Reading a Charged, Helical Surface: Substitutions in a Three-Helix Minibinder

A helical surface rich in lysine and arginine poses a double problem for a binder. The basic side chains call for acidic partners, but the nonpolar and aromatic side chains between them call for contact that excludes water. The site also has acidic residues of its own, so negative charge on the binder is not welcome everywhere. The target here is a bAvd-like domain-containing protein from the Patescibacteria group, and the binder is a minibinder of 88 residues.

Target sequence: MEKEKPNKDSFQETPIIYHLSMLYENARQAIRSFPKHERYSLGEKIERLILESIELAVSANIATKYERENYLIRLGAKIDVLKIIFRLALGAKFIEFSKYLGTEKQLLELGKMTGGWLRFCRAHS

Starting binder sequence: MIKELIKEVKELLREVREEIKKNPGPSEKNKQTYEAAKERFKDIEKEIAENPGDEDVLADAEDLLEILIEGLKELLEKIKEERRKNNQ

Structure prediction before any mutation:
């Protein structure tokens, strides 16, 4: 559980991809508790957003410096949308309170990591 | 305003803990939910302390504190109802 060891000249994005993968697994479990038709609408939206976030994180990792900032801005935006969607799911009672708390914590940490990577990119551009 | 939300969450956490003590067989899910809420509350307090004056942090914290209040009230009623059924 201790990773974020510094690399010599770039921000390590491995924790972000790992945490997005864990979010995906946890979100799929939470979606199983959605009402049936919501699984195929809101649930599919959630899953798509997380997979797109993984794509953006991978793209940011291999990007040139010209492209990386744009990927990170888009990743941050998708994380923010996910926060809103899970709050809506809680309010509609699609997700249990305890499951929401765990998911919300994951999204907060992902937002911090994405913001930190973006700030690093801007400071070294 | 945020101080009042924090105080209410603290009181609700205490009340839930006391109800769990009174109910010798509360469901494991209720205990886990209480522990999760307590952990998130501590995380929220830490975020506030680390980011004094950050309006976005404070707004997010208020939203989360209100969610905690509602969820803990529902948990408290659930535990009380389970206790009433078990004790009759």
């Amino acid at each position: 559980m201790e990773k974020e060891k510094p690399n010599k000249d770039s921000f390590q994005e491995t924790p972000i991809i790992y945490h997005l993968s864990m979010l995906y697994e946890n979100a799929r479990q939470a979606i199983r508790s959605f009402p049936k038709h919501e699984r195929y609408s809101l649930g599919e939206k959630i899953e798509r957003l997380i997979l797109e976030s993984i794509e953006l994180a991978v793209s940011a990792n291999i990007a040139t410096k010209y492209e990386r900032e744009n990927y990170l801005i888009r990743l941050g935006a998708k994380i923010d949308v996910l926060k809103i969607i899970f709050r809506l799911a809680l309010g509609a009672k699609f997700i249990e309170f305890s499951k929401y708390l765990g998911t919300e914590k994951q999204l907060l940490e992902l937002g911090k990591m994405t913001g930190g990577w973006l700030r690093f990119c801007r400071a070294h551009s | 305003m945020i101080k009042e939300l924090i105080k209410e969450v603290k009181e609700l956490l205490r009340e839930v803990r006391e109800e769990i003590k009174k109910n010798p067989g509360p469901s494991e899910k209720n205990k886990q939910t209480y522990e999760a809420a307590k952990e998130r509350f501590k995380d929220i307090e830490k975020e506030i302390a680390e980011n004094p004056g950050d309006e976005d942090v404070l707004a997010d914290a208020e939203d989360l504190l209100e969610i905690l209040i509602e969820g803990l009230k529902e948990l408290l009623e659930k535990i009380k109802e389970e206790r009433r059924k078990n004790n009759q």

On the target, the basic residues at the site are K83, R87, K93, K105 and K112, with D80, E96 and E104 as acidic counterparts and F97, Y100, L101 and L108 as the greasy strip. The binder meets them with its second and third helices. On helix 2, T33 and A37 lie against F97, R40 reaches L101, K105 and E104, and E39, D43 and E47 supply acid to K105 and K112. On helix 3, D63 pairs with R87, E74 pairs with K93, and I67 and L68 cover R87, Y100, F97 and L101. All of these structures, and every binding effect described below, are computed estimates; only experiments could confirm them.

The first mutant carries A37G, R40Y and D43E on helix 2 and L64R on helix 3. In the starting design A37 touches F97, R40 contacts L101 and K105 and pairs with E104, D43 pairs with K105, and L64 lies against E104. By the score the mutant is about level with the starting design, which stays the current lead. Y40 now reaches Y100, with a hydrogen bond, along with L101 and E104. E43 pairs with K112 instead of K105, while E47 loses its own bridge to K112. R64 sits against R87, a pairing of like charges that may offset what is gained elsewhere.

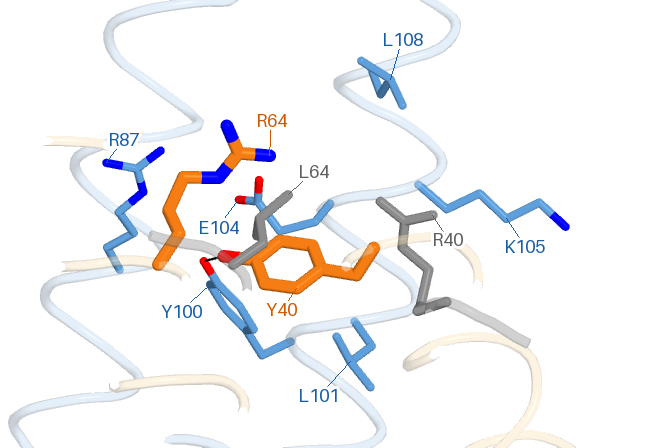
Close-up of R40Y and L64R, with the old side chains in gray, the new ones in orange and target residues R87, Y100, L101, E104, K105 and L108 in blue. These views use one predicted model apiece and draw its polar contacts as dashes; the text follows the consensus of the predictions, so the two can differ.

The next mutant combines E47A on helix 2 with L68T on helix 3. In the lead, E47 forms a salt bridge with K112, and L68 covers F97 and L101. Computed binding goes down by a wide margin, and the lead is unchanged. The prediction yields no reliable bound arrangement, so there are no new contacts to read. A likely factor is that threonine, smaller and more polar than leucine, is a poorer partner for F97 and L101, though the loss of charge at 47 cannot be separated from it.

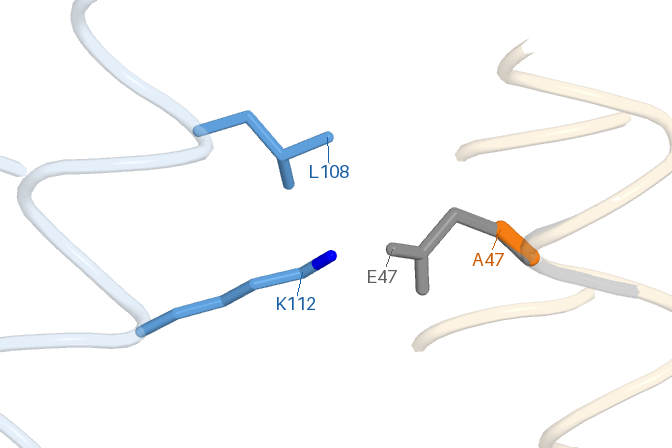
Close-up of E47A, with target residues L108 and K112.

Four substitutions come together in the following mutant: A37W, R40M, I67M and L72M. A37 touches F97, R40 contacts L101 and K105 and pairs with E104, I67 lies on R87 and Y100, and L72 only grazes F97. The mutant is far inferior by the score, and the starting design remains the lead. Again the bound arrangement is not predicted with confidence. Tryptophan is much larger than the alanine it replaces, and crowding at 37 is a plausible cause, but the set does not isolate it.

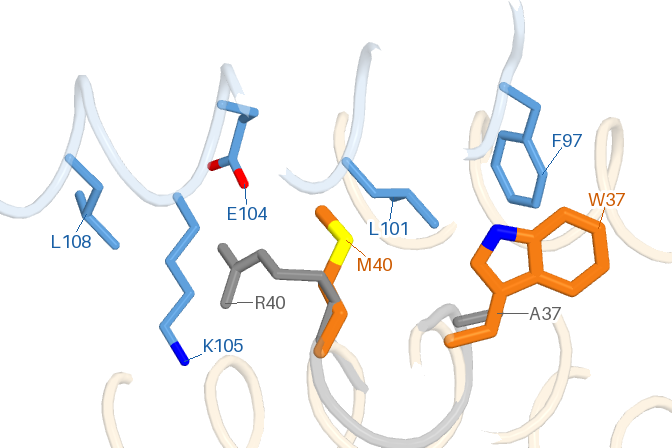
Close-up of A37W and R40M, with target residues F97, L101, E104, K105 and L108.

Another mutant changes helix 2 alone, with T33Q, A37V and D43Q. T33 rests on F97 and S98, A37 on F97, and D43 pairs with K105. In the prediction it comes out far behind, and the lead stands. No trustworthy pose emerges. Glutamine at 43 is polar but uncharged, so it cannot keep the salt bridge to K105; that may contribute, alongside whatever the other two changes do.

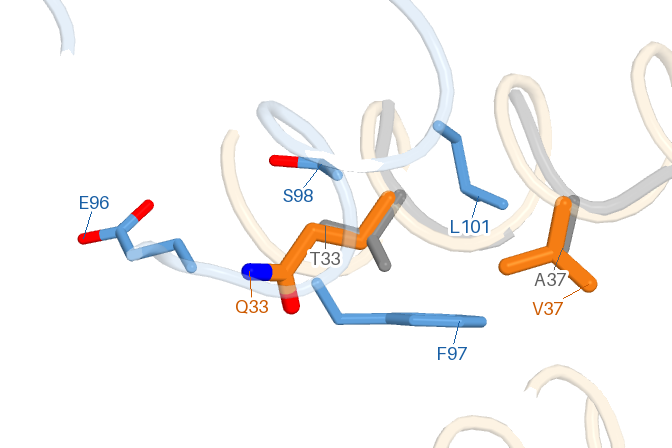
Close-up of T33Q and A37V, with target residues E96, F97, S98 and L101.

The next mutant introduces positive charge at three places: A36K and E47R on helix 2, and D56K on helix 3. A36 barely meets L101, E47 pairs with K112, and D56 has no steady contact with the target. This one is superior by the score, a clear step up, and becomes the current lead. K36 now hydrogen-bonds to S98 and lies along L101, R47 gives up the bridge to K112 and rests on L108, and K56 forms a salt bridge with D80. D60 gains a bridge to R87, while D43 loses its bridge to K105. The new opposite-charge pair at K56 and D80 probably helps, although the three changes are not tested apart.

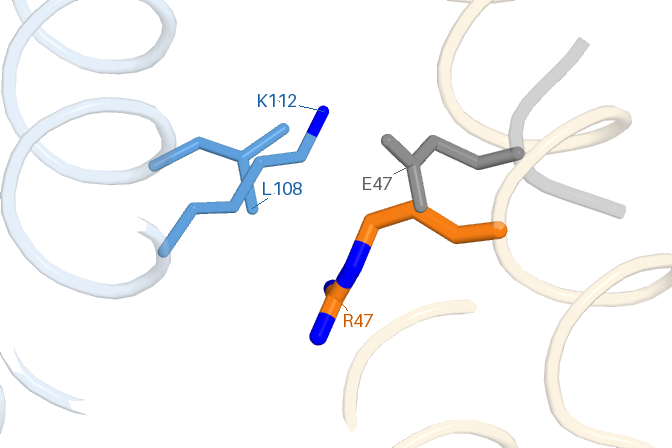
Close-up of E47R, with target residues L108 and K112.

From this lead, a mutant takes K36L, R40K and L68E. K36 holds S98 and L101, R40 contacts L101 and K105 and pairs with E104, and L68 lies against F97. Computed binding drops sharply, so the lead is kept. No dependable pose is predicted. One likely problem is L68E, which offers a charged side chain to the aromatic F97 in place of a nonpolar one.

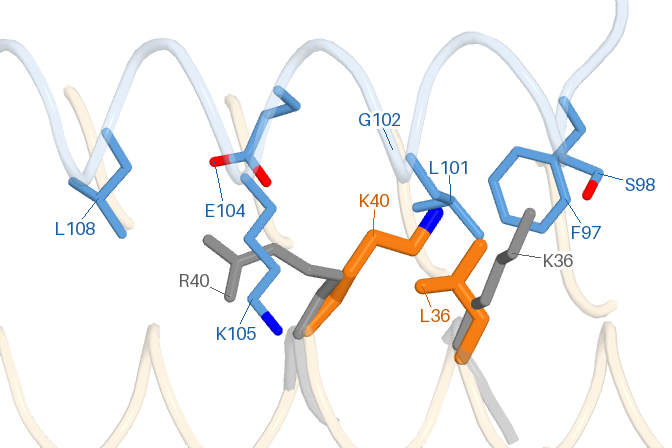
Close-up of K36L and R40K, with target residues F97, S98, L101, G102, E104, K105 and L108.

Two substitutions follow, R40L on helix 2 and R83G near the end of helix 3. R40 has the contacts just described, and R83 touches nothing on the target. The mutant comes out ahead in the prediction by a clear margin and takes over as the current lead. L40 keeps contact with E104 but loses the salt bridge, and G83 still touches nothing. D43 regains its bridge to K105, while A37 and L68 lose their contact with F97. With losses as well as gains, the contacts do not fully explain the improvement; the restored pair of opposite charges at D43 and K105 is one possible contribution.

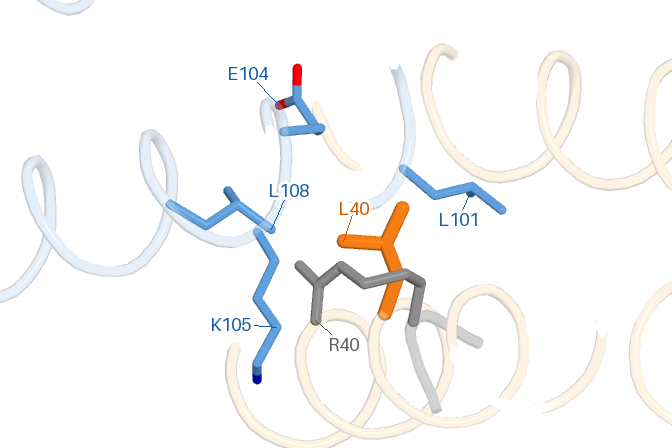
Close-up of R40L, with target residues L101, E104, K105 and L108.

A mutant with K36A, I67A, G71L and L72V alters both helices at once. K36 holds S98 and L101, I67 covers R87 and Y100, and G71 and L72 skim F97. It is inferior by the score, and heavily so; the lead does not change. The binder settles in a different place, where A36 touches V81, A67 meets L88 and G91, L71 lies on I84, and V72 has no steady partner. Cutting isoleucine back to alanine removes much of the nonpolar surface that covered Y100, which may loosen the original arrangement.

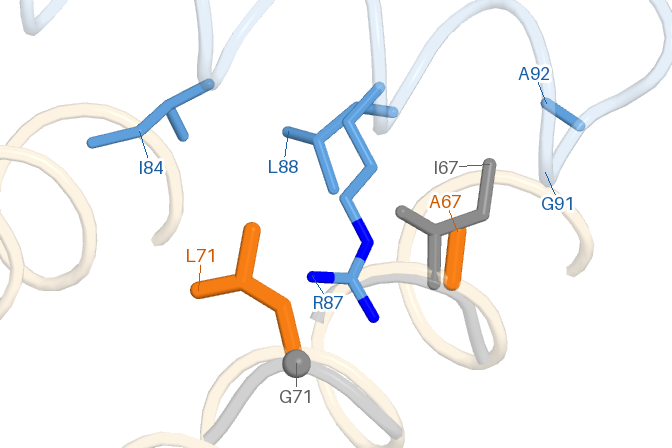
Close-up of I67A and G71L, with target residues I84, R87, L88, G91 and A92.

Next come T33S, K36T and R47E on helix 2 and D60Y on helix 3. T33 rests on F97 and S98, K36 holds S98 and L101, R47 lies on L108 with K83 nearby as a like charge, and D60 barely reaches K83 and L108. Computed binding falls a long way, and the lead stays in place. Yet some new contacts look favorable: E47 pairs with K112, and Y60 touches K83 and L108 and hydrogen-bonds to E104. S33 and T36 hold less than their predecessors, T36 losing the hydrogen bond to S98. These contacts alone do not account for so large a drop.

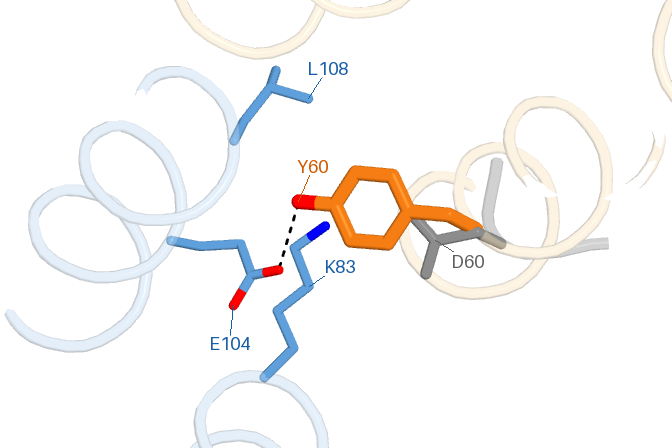
Close-up of D60Y, with target residues K83, E104 and L108.

The next set is wholly nonpolar: I44V on helix 2, and V57I, L64V and L75F on helix 3. I44, V57 and L75 have no steady target contact, while L64 lies on E104 and L108. The mutant is plainly superior by the score and is the new current lead. F75 now sits against F97, V64 keeps E104 but gives up L108, V44 just reaches L108, and I57 remains out of contact. L40 gains L101, and L72 gains F97. The new aromatic-to-aromatic contact between F75 and F97 is a reasonable explanation, though the other three changes come with it.

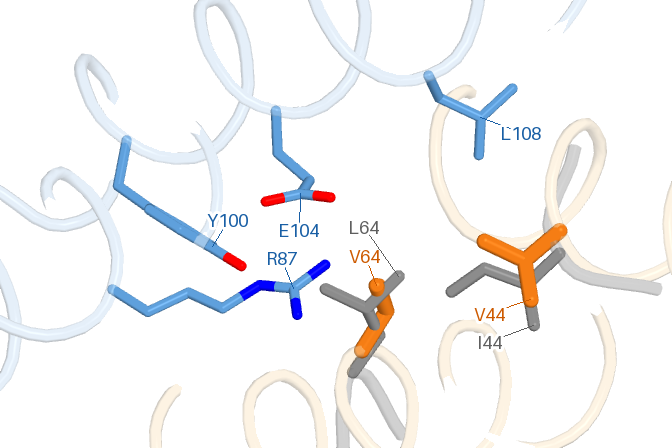
Close-up of I44V and L64V, with target residues R87, Y100, E104 and L108.

Against this lead, a mutant carries A37M, L40I, D60K and L72M. A37 touches L101, L40 spans L101, E104 and K105, D60 pairs with K83 and R87 while lying near E104, and L72 covers F97. In the prediction it falls far behind, and the lead holds. No pose can be relied on. D60K would place a positive charge where the target already presents K83 and R87, so repulsion is a likely part of the loss.

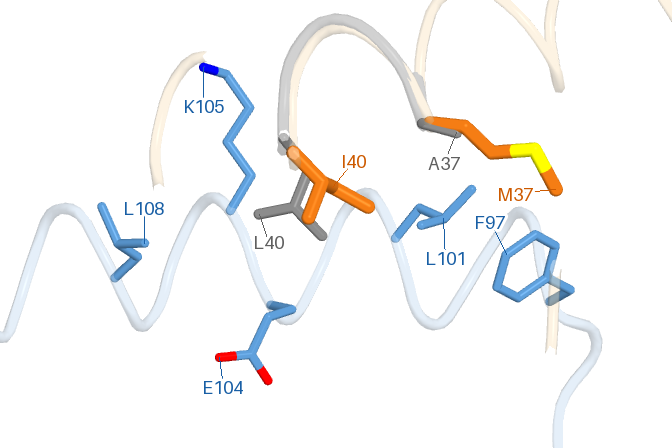
Close-up of A37M and L40I, with target residues F97, L101, E104, K105 and L108.

D43A, A49R and K78A make up the next mutant. D43 pairs with K105; A49 and K78 have no steady contact with the target. By the score this is much inferior, and the lead is retained. The binder moves to another pose, in which A43 and R49 touch nothing and A78 meets A92. Alanine cannot answer the charge of K105, which may help to release the original arrangement.

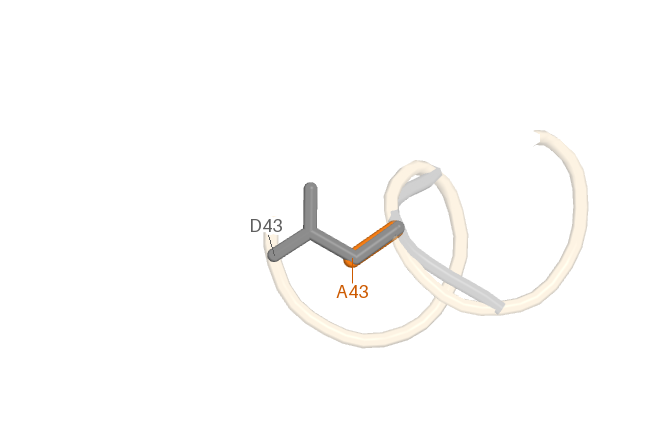
Close-up of D43A, with no target residue near enough to be drawn.

A pair of substitutions on helix 3, E55A and E77Q, alters two residues that have no steady contact with the target. Computed binding is essentially unchanged, and the lead is not replaced. Neither A55 nor Q77 gains a contact, which fits positions that lie outside the interface.

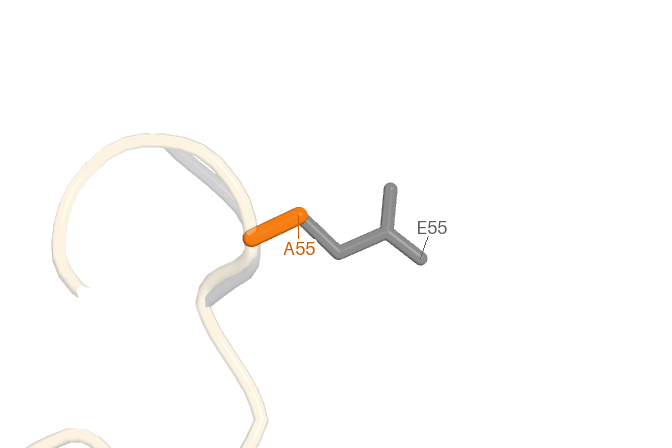
Close-up of E55A, with no target residue near enough to be drawn.

Then come L40E, R47K, L72F and E74D. L40 spans L101, E104 and K105, R47 lies on L108 and K112, L72 covers F97, and E74 pairs with K93. The mutant is inferior by a large margin, and the lead survives. The pose is again unreliable. L40E brings a negative charge toward E104, and that repulsion may matter, even with K105 close by.

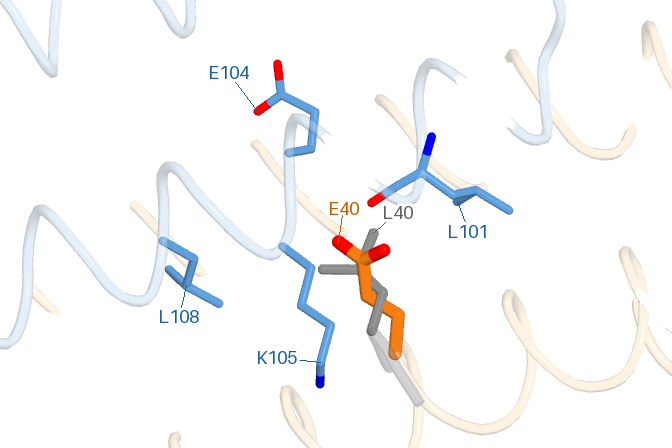
Close-up of L40E, with target residues L101, E104, K105 and L108.

Another mutant joins K36Y and V44P on helix 2 to D60E and E74R on helix 3. K36 holds S98 and L101, V44 just reaches L108, D60 pairs with K83 and R87, and E74 pairs with K93. Computed binding goes down steeply, with no change of lead and no confident arrangement. Proline is known to disrupt helices, so V44P within helix 2 is a strong suspect, though the set does not isolate it.

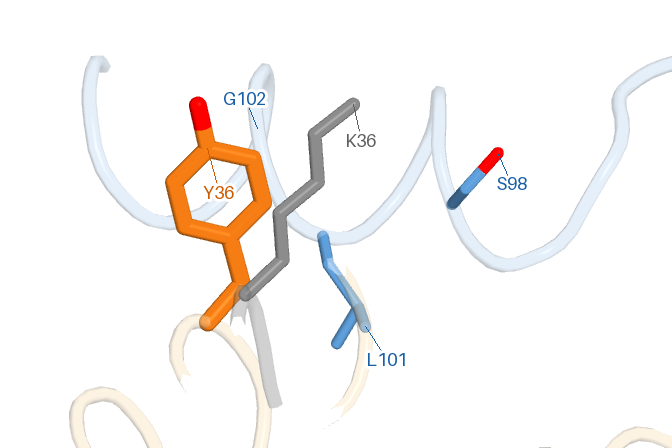
Close-up of K36Y, with target residues S98, L101 and G102.

The set K29H, A37I, E39W and L72W is tried next. K29 pairs with E96, A37 touches L101, E39 barely meets K105, and L72 covers F97. It comes out far behind in the prediction, and the current lead remains. No clear pose is found. Three of the four new side chains are bulkier than the old ones, so crowding is a fair guess, but no single change can be blamed.

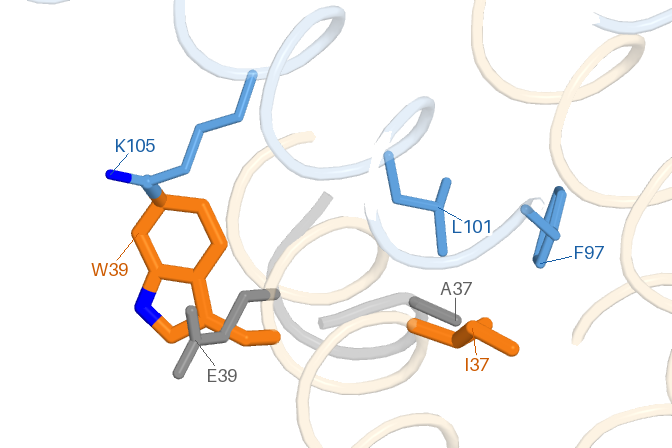
Close-up of A37I and E39W, with target residues F97, L101 and K105.

The best design overall is therefore the mutant that brought in I44V, V57I, L64V and L75F, on top of A36K, E47R, D56K, R40L and R83G. Its predicted advantage over the starting design is large.

Final binder sequence: MIKELIKEVKELLREVREEIKKNPGPSEKNKQTYEKAKELFKDVEKRIAENPGDEKILADAEDVLEILIEGLKEFLEKIKEEGRKNNQ

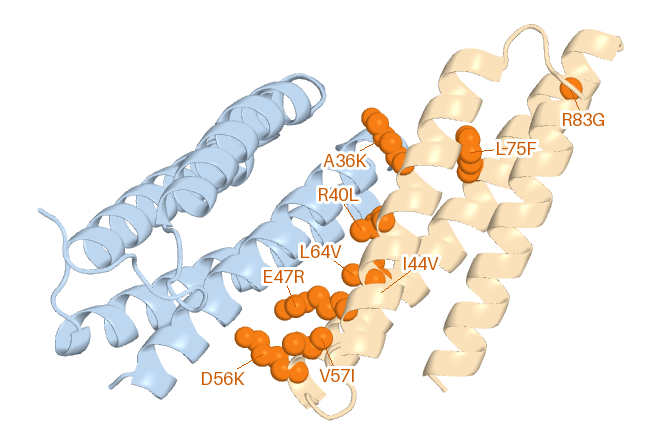
The whole final complex, with the target in pale blue, the binder in pale orange and the side chains that differ from the start as orange spheres.

What this target wants, as far as the predictions go, is charge matched residue by residue around a nonpolar center. They favor acid at 43 for K105, at 60 and 63 for K83 and R87, and at 74 for K93; at 43, glutamate roughly holds level in one mixed set, while sets with glutamine or alanine fail. They favor lysine at 29 for E96, at 36 for S98 and L101, and at 56 for D80. At the center they favor leucine at 40 and 72, isoleucine at 67 and phenylalanine at 75, facing L101, F97 and Y100, with small residues at 33 and 37. Arginine at 47 suits L108 in the best design, despite the like charge of K112 beside it.

The predictions advise against larger side chains at 37, charge at 68, and positive charge at 60 or 74. These cautions stay provisional, because each rests on substitutions made in company. Positions 55 and 77, which have no steady contact with the target, appear free to vary, at least in the changes tried.